# Designing an antibody Fv against a Fido domain

The chemical problem at this site is to bury the aliphatic and aromatic side chains of a loop while accommodating polar groups on the neighbouring helices. The target is a Fido domain-containing protein from Actinomycetes. All structures and binding effects described here come from computation, and none has been measured.

Target sequence: MIEYLTLEDALILIEDLAVGPVRDLGLLDSALHRPAATLWGHDAYATIDEKAAALLDSLVRNRPLVDGNKRLGWLATLVFLDINGHWIEAPDDDAYQLVMAVAAGELSLKGTAEALSQWRSHESEEIR

Starting Fv: VH: QVQLVQSGAEVKKPGSSVKVSCKASGGSLGDYVVSWVRQAPGQGLEWMGGILLSLDMINYAQKFQGRVTITADESSAYMELSSLRSEDTAVYYCATWNEAYFIPEEEYWGQGTLVTVSS VL: DIQMTQSPSTLSASVGDRVTITCRASQNINSELAWYQQKPGKAPNLLIYKASILATGVPSRFSGSGSGTEFTLTISSLQPDDLATYYCQQILGPYTFGQGTKVEVK

Predicted complex (target, then binder):
């Protein structure tokens, strides 16, 4: 069962990051619900990585805050994965470049999910 | 603001196929769920199926499985119905619904396409 | 597939009457229900989505209620412009419409 971020969770993250203020509460709420969207009885975003990508894409591109949408988007993505038992290990520069590419519309949602997936699977190999 | 313009009316013989087009202007279909809905004369609405191009999702109503094919590109959607019967005489609508936001704002409908199946 | 049953099939009412249309789902659909209005020769028009949320530009005399399996569309004071056929649609699974309710002049 997938756990999703609530509006209250996002407001806490916004406060912790000292970003905002919230420009459009409806767009923020919409971005938080996008990962759980279904269509014709099926998840629109079928994998955990696709759900994370949908969250990141909406927060970064819908711009629900006056300032700090990229920072909120990345942190919210990490928290979403963490509450579902998944971790990302990415170099800071690579994470920054991913977020910038999403913001510029240079990556598809599936491309974003693939990038997240690669960083998530690397942690599994560390057991050796 | 998306506007949907459908192809013109058609008269078909039983056993043939029809392909109805739905062209978007003022926007792209990529982020919209496109549905096909038909209505036989004097009857209710029937959902036939739909497509969401950006997520490669396609679904068909059970009644039309095997006879309907729905395709799309960024500017147009298409519905093809094969093995036509007289009962398929109807007005065929395309309609869009914005899936990308939690709060849907707008639903757009094409003008309808009359398909008449007669021997 | 989720079946939607509307009642009544036909309803005669006078201008100013309160009109109530009921829609029943064959299974729990939470609040995943829309209401449409259709006038002769025209495409349907969205009235309500998520059972109770009024679509943009729809007069406030329209309201929707219900959740689970039982849903109601209410017109508080019928106007001449409201004489039409009304459909419910569930949007939880592969979409299905109710069979429609025709509102006629008494």
């Amino acid at each position: 069962m997938i756990e999703y971020l609530t509006l209250e969770d996002a407001l806490i993250l916004i406060e912790d990051l000292a970003v905002g203020p919230v420009r459009d509460l409806g767009l923020l709420d919409s971005a938080l619900h996008r990962p759980a969207a279904t269509l014709w009885g099926h998840d629109a975003y079928a994998t955990i990585d696709e759900k994370a990508a949908a969250l990141l894409d909406s927060l970064v591109r819908n711009r629900p805050l006056v300032d700090g949408n990229k920072r909120l988007g990345w942190l919210a993505t990490l928290v979403f994965l963490d509450i579902n038992g998944h971790w990302i290990e990415a170099p800071d520069d690579d994470a920054y470049q991913l977020v910038m590419a999403v913001a510029a519309g240079e990556l598809s949602l599936k491309g974003t999910a693939e990038a997240l997936s690669q960083w998530r699977s690397h942690e599994s190999e560390e057991i050796r | 603001q998306v506007q949907l313009v459908q192809s013109g009316a058609e008269v078909k013989k039983p056993g043939s196929s029809v392909k109805v087009s739905c062209k978007a202007s003022g926007g792209s279909l990529g982020d919209y769920v496109v549905s096909w809905v038909r209505q036989a004369p004097g009857q209710g609405l029937e959902w036939m199926g739909g497509i969401l191009l950006s997520l490669d999702m396609i679904n068909y109503a059970q009644k039309f499985q095997g006879r309907v094919t729905i395709t799309a590109d960024e500017s147009s959607a298409y519905m093809e119905l094969s093995s036509l019967r007289s009962e398929d005489t109807a007005v065929y609508y395309c309609a869009t619904w914005n899936e990308a936001y939690f709060i849907p704002e707008e639903e757009y409908w094409g003008q309808g396409t009359l398909v008449t199946v007669s021997s | 597939d989720i079946q939607m049953t509307q009642s009544p099939s036909t309803l005669s009412a006078s201008v100013g009457d309160r009109v109530t249309i009921t829609c029943r789902a064959s299974q729990n659909i939470n609040s995943e229900l829309a209401w449409y209005q259709q006038k002769p020769g025209k495409a349907p028009n969205l009235l309500i989505y998520k059972a109770s949320i009024l679509a943009t530009g729809v007069p406030s005399r329209f309201s929707g209620s219900g959740s689970g399996t039982e849903f109601t569309l209410t017109i508080s004071s019928l106007q001449p412009d409201d004489l039409a056929t009304y459909y419910c649609q569930q949007i939880l699974g592969p979409y299905t419409f109710g069979q429609g309710t025709k509102v006629e002049v008494k």

Numbering is sequential along each chain. Binder residues are marked HC (heavy chain) or LC (light chain), and unmarked residues belong to the target. Each round modifies the best design so far, called the reference.

At the start, HC V33, HC W47, HC N59, LC P94 and LC Y95 surround W40, while CDR-H2 covers L39, A44 and Y45.

## Round 1: HC I58->T, HC E99->F, LC L92->Y

HC I58 in CDR-H2 grazes W40, HC E99 in CDR-H3 brushes Y45, and LC L92 in CDR-L3 forms a backbone hydrogen bond with G41. The variant is predicted to bind more tightly and becomes the reference.

HC F99 packs against L39, A44 and Y45, whereas HC T58 and LC Y92 make only marginal contacts. Replacing a carboxylate with a ring beside this nonpolar patch is the likeliest benefit, though no mutation is tested alone.

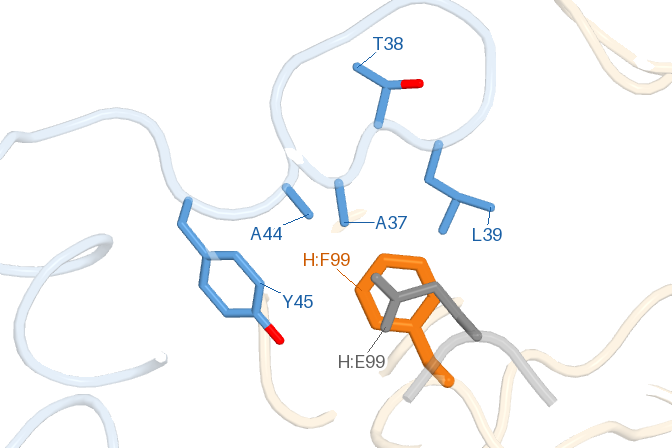
HC E99->F near A37, T38, L39, A44 and Y45, with the old side chain gray, the new one orange and target residues blue. Throughout, dashed lines are the polar contacts of just the one model drawn; the text goes by what most predictions agree on, which may be fewer bonds.

## Round 2: HC A100->L, HC Y101->Q, HC F102->P

In the reference CDR-H3, HC A100 skims R34, HC Y101 makes a backbone hydrogen bond to S30 and lies against N62, and HC F102 rests on A37. Predicted affinity rises, and all three mutations are kept.

HC L100 forms a backbone hydrogen bond to R34, HC P102 packs on S30, and HC Q101 has no persistent contact. Proline restricts the backbone, so the loop may fit the helix better despite losing two aromatic rings.

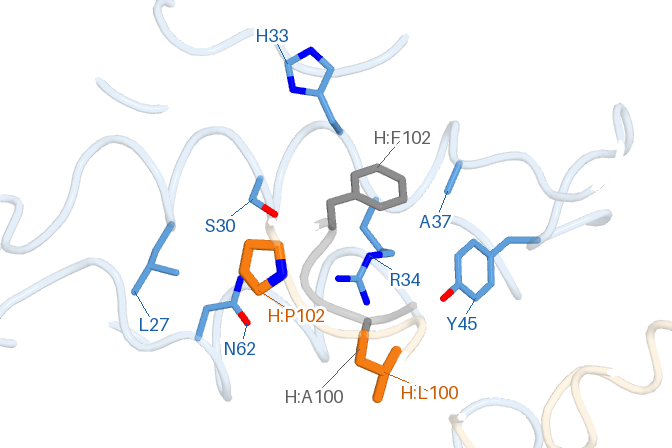
HC F102->P and HC A100->L with L27, S30, H33, R34, A37, Y45 and N62.

## Round 3: HC W97->L, LC P94->K

HC W97 in CDR-H3 lightly touches L39, as LC P94 in CDR-L3 does W40. The pair is predicted to destabilize the complex and is dropped.

HC L97 loses contact, LC K94 stays marginal, and HC F99 no longer packs on Y45. The original residues may support the shapes of their loops.

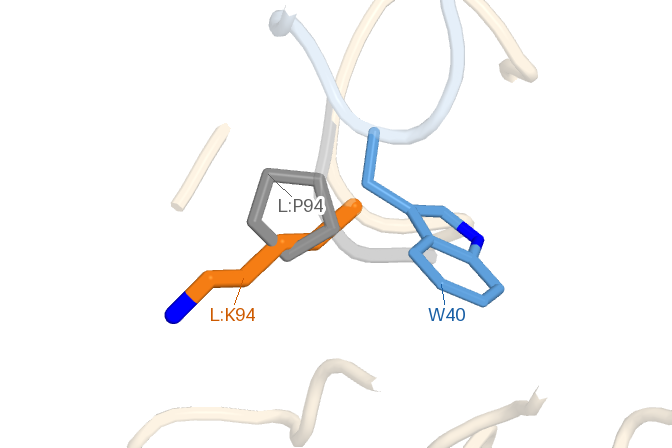
LC P94->K beside W40.

## Round 4: HC G50->S, HC N59->L

Both CDR-H2 positions face W40, HC G50 glancingly and HC N59 closely. Predicted binding is weaker, so the reference stands.

Both new side chains pack on W40 and LC Y95 gains a hydrogen bond to it, but HC V33 and HC W47 lose their packing there. Added bulk may push the indole out of its seat.

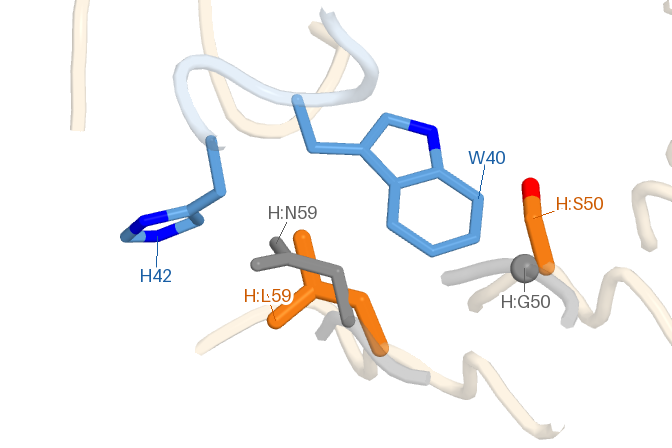
HC N59->L and HC G50->S with W40 and H42.

## Round 5: HC F99->V, LC Y92->S, LC G93->R

HC F99 covers A44 and Y45, LC Y92 shares a backbone hydrogen bond with G41, and LC G93 skirts W40 and G41. The modelled interaction gets much weaker, and the set is discarded.

LC S92 keeps the hydrogen bond and LC R93 remains peripheral, but HC V99 only grazes L39. Valine is probably too short to replace the ring, although the LC mutations may contribute.

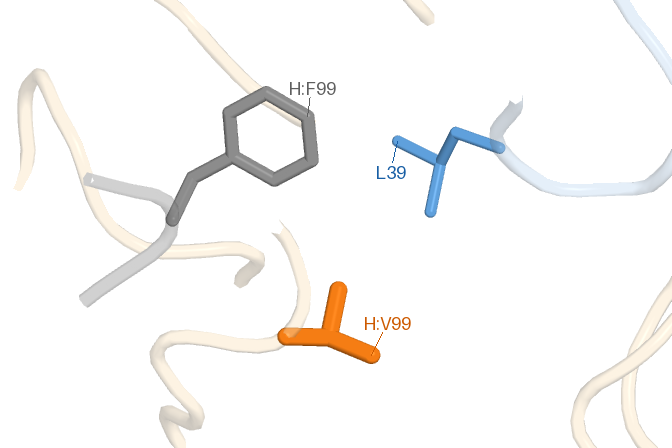
HC F99->V near L39, with the old binder laid onto the new pose.

## Round 6: HC T58->P, HC L100->N, LC Y95->R

HC T58 brushes W40, HC L100 has its backbone hydrogen bond to R34, and LC Y95 in CDR-L3 packs on W40. Predicted affinity falls, and none is kept.

HC N100 hydrogen-bonds to R34 and S58, but LC R95 makes no lasting contact. CDR-H2 gains packing on L109 while losing some on L39 and A44, and HC D31 nears the like-charged D57. The polar bonds apparently cannot offset these costs.

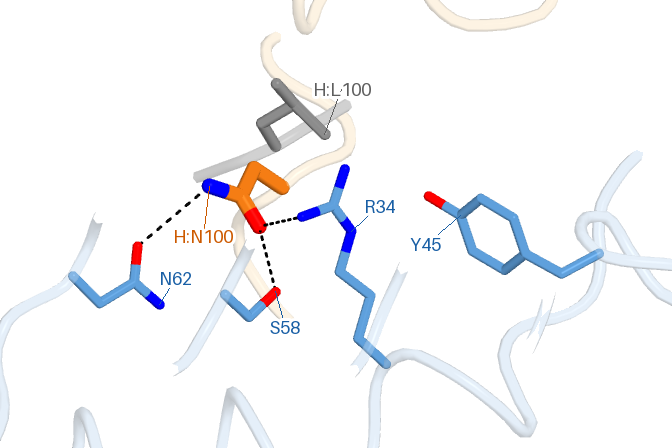
HC L100->N with R34, Y45, S58 and N62.

## Round 7: HC N59->S, LC Y95->W

HC N59 and LC Y95 both lie against W40. Predicted binding is essentially unchanged, and the reference stays.

Both replacements still pack on W40. A small polar residue and a larger aromatic one seem acceptable here, at least together.

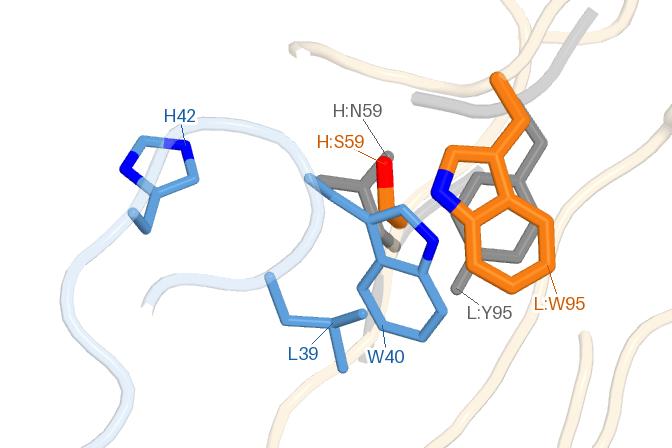
LC Y95->W and HC N59->S with L39, W40 and H42.

## Round 8: HC G30->Y, HC E105->D

Neither HC G30 in CDR-H1 nor HC E105 in CDR-H3 has a steady target contact. These mutations are predicted to stabilize the complex, giving a new reference.

The new residues also stay off the target. However, HC F99 and HC Q101 gain backbone hydrogen bonds to R34, and HC P102 trades packing on S30 for a backbone hydrogen bond. An indirect adjustment of CDR-H3 is plausible, but the contacts do not show how it arises.

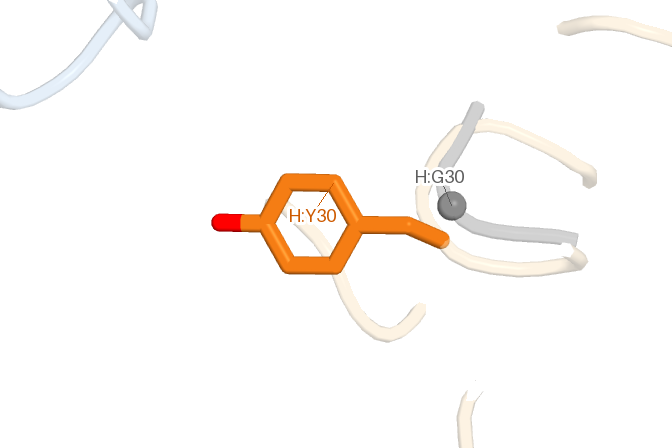
HC G30->Y, with no target residue close enough to draw.

## Round 9: HC Q101->K, LC I53->F

HC Q101 bonds to R34 through the backbone, while LC I53 in CDR-L2 has no regular partner on the target. Predicted affinity holds about level, and neither mutation is adopted.

HC K101 retains the bond and LC F53 makes no steady contact. A main-chain interaction can survive a side-chain swap, which may explain the tolerance.

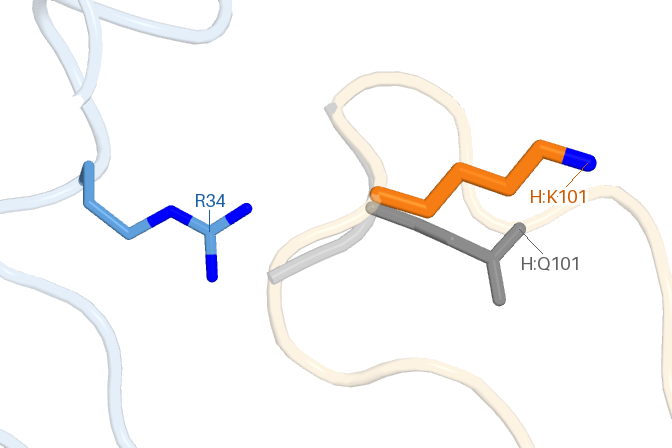
HC Q101->K beside R34.

## Round 10: HC V33->F, HC P102->T, LC Y95->R

HC V33 in CDR-H1 packs on L39 and W40, and LC Y95 on W40. HC P102 meets L27 and N62 and hydrogen-bonds to S30. The variant is predicted to bind far more weakly and is set aside.

No reliable pose emerges, so new contacts cannot be assigned. Crowding, a looser CDR-H3 and the loss of a ring beside W40 are all possible causes.

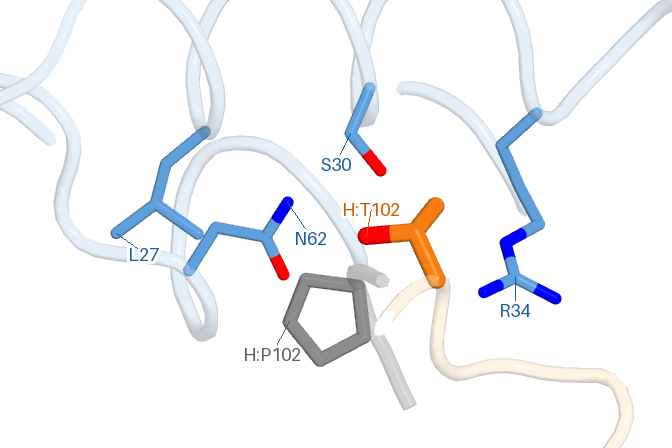
HC P102->T with L27, S30, R34 and N62, the variant laid onto the earlier design's pose.

## Round 11: HC I51->V, HC S54->D, LC Y95->R

In CDR-H2, HC I51 grazes W40 and HC S54 grazes K110, while LC Y95 packs on W40. The modelled interaction gets weaker, leaving the reference in place.

HC V51 stays marginal, and HC D54 forms no steady salt bridge with K110. LC R95 again fails to engage W40, and HC F99 and HC Q101 lose their bonds to R34. Arginine seems a poor substitute for the ring, though it is never tested alone.

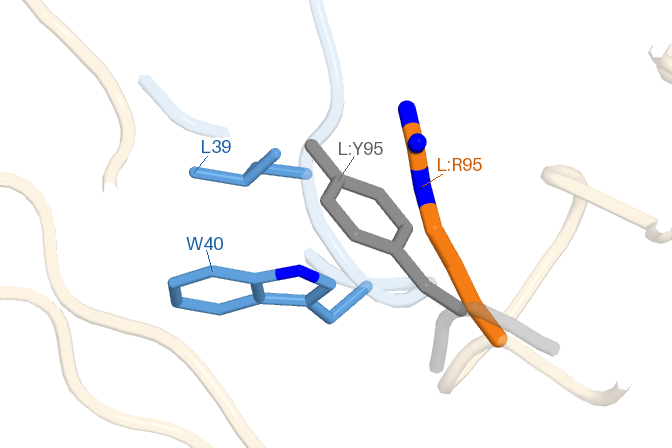
LC Y95->R with L39 and W40.

## Round 12: HC G50->L, LC Y92->D

HC G50 sits at the edge of W40, and LC Y92 lightly touches W40 and G41. Predicted affinity falls sharply, and the pair is dropped.

The pose shifts. HC L50 packs on W40, but HC V33 loses L39 and W40, and HC L52 loses L39. LC D92 remains peripheral. As in round 4, a side chain at HC 50 seems to take space the indole needs.

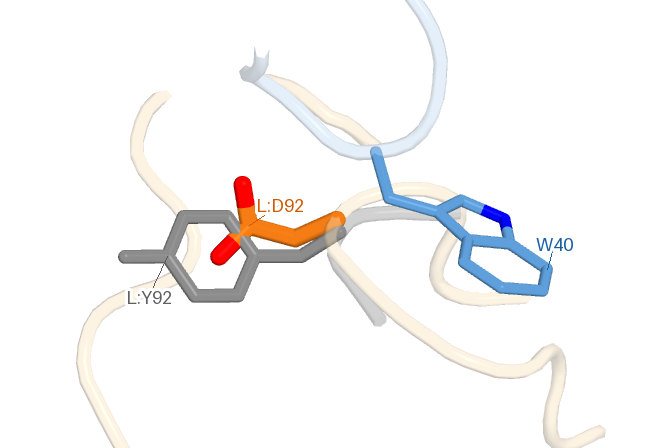
LC Y92->D near W40, with the old binder laid onto the new pose.

## Round 13: HC V33->G, HC F99->Y

HC V33 contacts L39 and W40, while HC F99 covers A44 and Y45 and bonds to R34. Predicted binding is much weaker, and the reference is retained.

The binder's placement is too uncertain to read contacts. Glycine could leave a cavity, and the tyrosine hydroxyl could be awkward to bury.

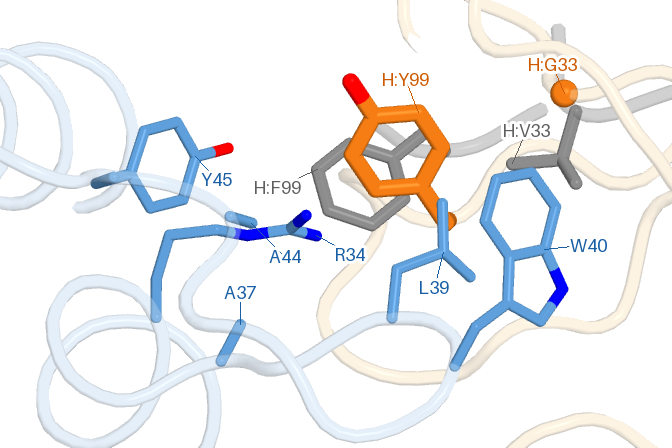
HC F99->Y and HC V33->G with R34, A37, L39, W40, A44 and Y45, the variant laid onto the earlier design's pose.

## Round 14: HC G50->Y, HC L52->V, LC G93->N

HC G50 and LC G93 brush W40, the latter also G41, and HC L52 in CDR-H2 packs on L39. The set is predicted to destabilize the complex greatly and is not kept.

There is no dependable pose. Tyrosine at HC 50 would fit the crowding explanation, and the shorter valine may also uncover L39.

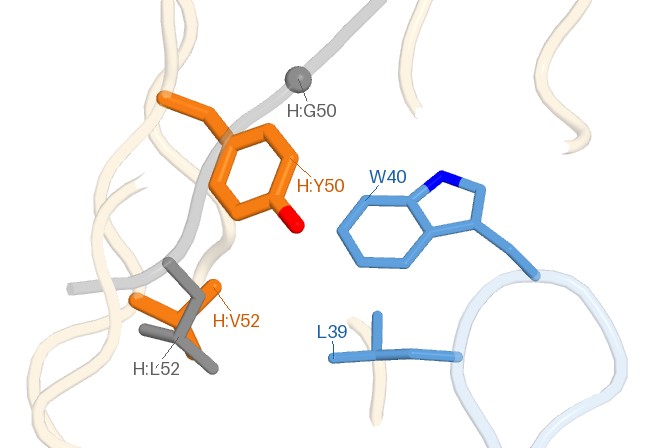
HC L52->V and HC G50->Y with L39 and W40.

## Round 15: HC V33->I, LC Y95->M

HC V33 rests on L39 and W40, and LC Y95 on W40. This variant is predicted to bind much more weakly, so it is discarded.

Both replacements keep those contacts, yet HC F99 loses Y45, and both it and HC Q101 lose their bonds to R34. Even conservative changes of shape around W40 may misalign CDR-H3.

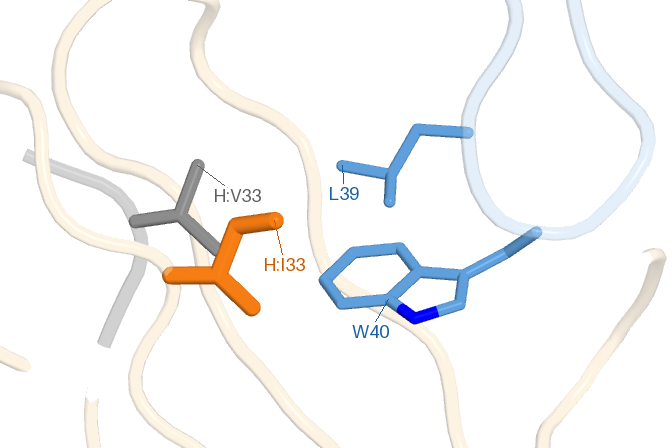
HC V33->I with L39 and W40.

## Round 16: HC V33->F, HC I103->V, LC P94->M

HC V33 packs on L39 and W40, HC I103 in CDR-H3 has no steady contact, and LC P94 skims W40. The modelled interaction gets far weaker, and the reference stands.

HC F33 keeps both contacts, LC M94 packs on W40, and HC V103 stays off the target. The same two R34 bonds disappear, along with HC P102 packing on L27. Extra bulk at the target loop may come at the expense of the helix contacts.

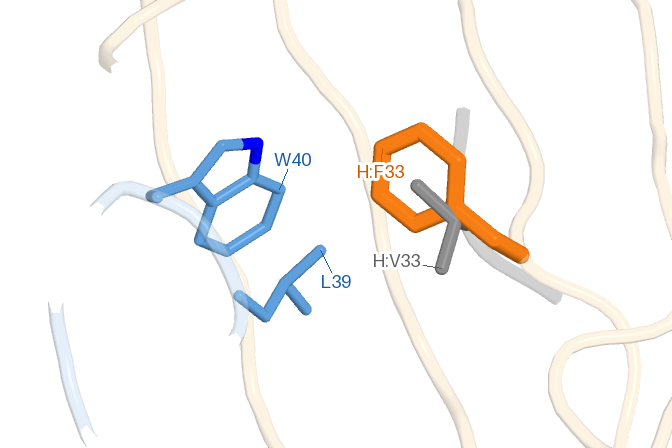
HC V33->F with L39 and W40.

## The resulting design

The best design is the reference from round 8, which combines the mutations of rounds 1, 2 and 8. Its predicted binding is far stronger than that of the starting Fv, and its interface is modelled with confidence.

Final Fv: VH: QVQLVQSGAEVKKPGSSVKVSCKASGGSLYDYVVSWVRQAPGQGLEWMGGILLSLDMTNYAQKFQGRVTITADESSAYMELSSLRSEDTAVYYCATWNFLQPIPDEEYWGQGTLVTVSS VL: DIQMTQSPSTLSASVGDRVTITCRASQNINSELAWYQQKPGKAPNLLIYKASILATGVPSRFSGSGSGTEFTLTISSLQPDDLATYYCQQIYGPYTFGQGTKVEVK

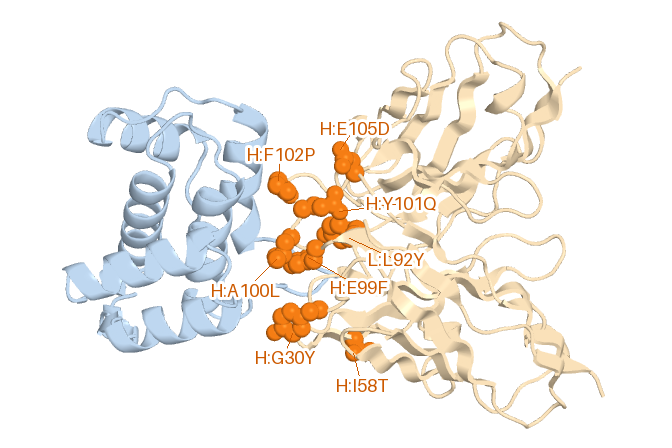
The whole final complex, with the target pale blue, the binder pale orange and side chains that differ from the start as orange spheres.

## What this target wants

The predictions favor a snug, largely nonpolar seat for L39 and W40, built from HC V33, HC W47, HC L52, HC M57, a small polar residue at HC 59 and an aromatic ring at LC 95. For A44 and Y45, they favor HC F99 alongside HC L55 and HC M57. At the helices, they favor CDR-H3 backbone hydrogen bonds to R34 and S30, with HC P102 against L27 and N62 and some side-chain freedom at HC 101.

They argue against adding a side chain at HC G50, resizing HC V33, replacing HC F99 with valine, or putting arginine at LC 95. Every round changes several residues, so these preferences are inferences. New contacts with W40 repeatedly accompany weaker predicted binding when they displace existing packing or cost the hydrogen bonds to R34.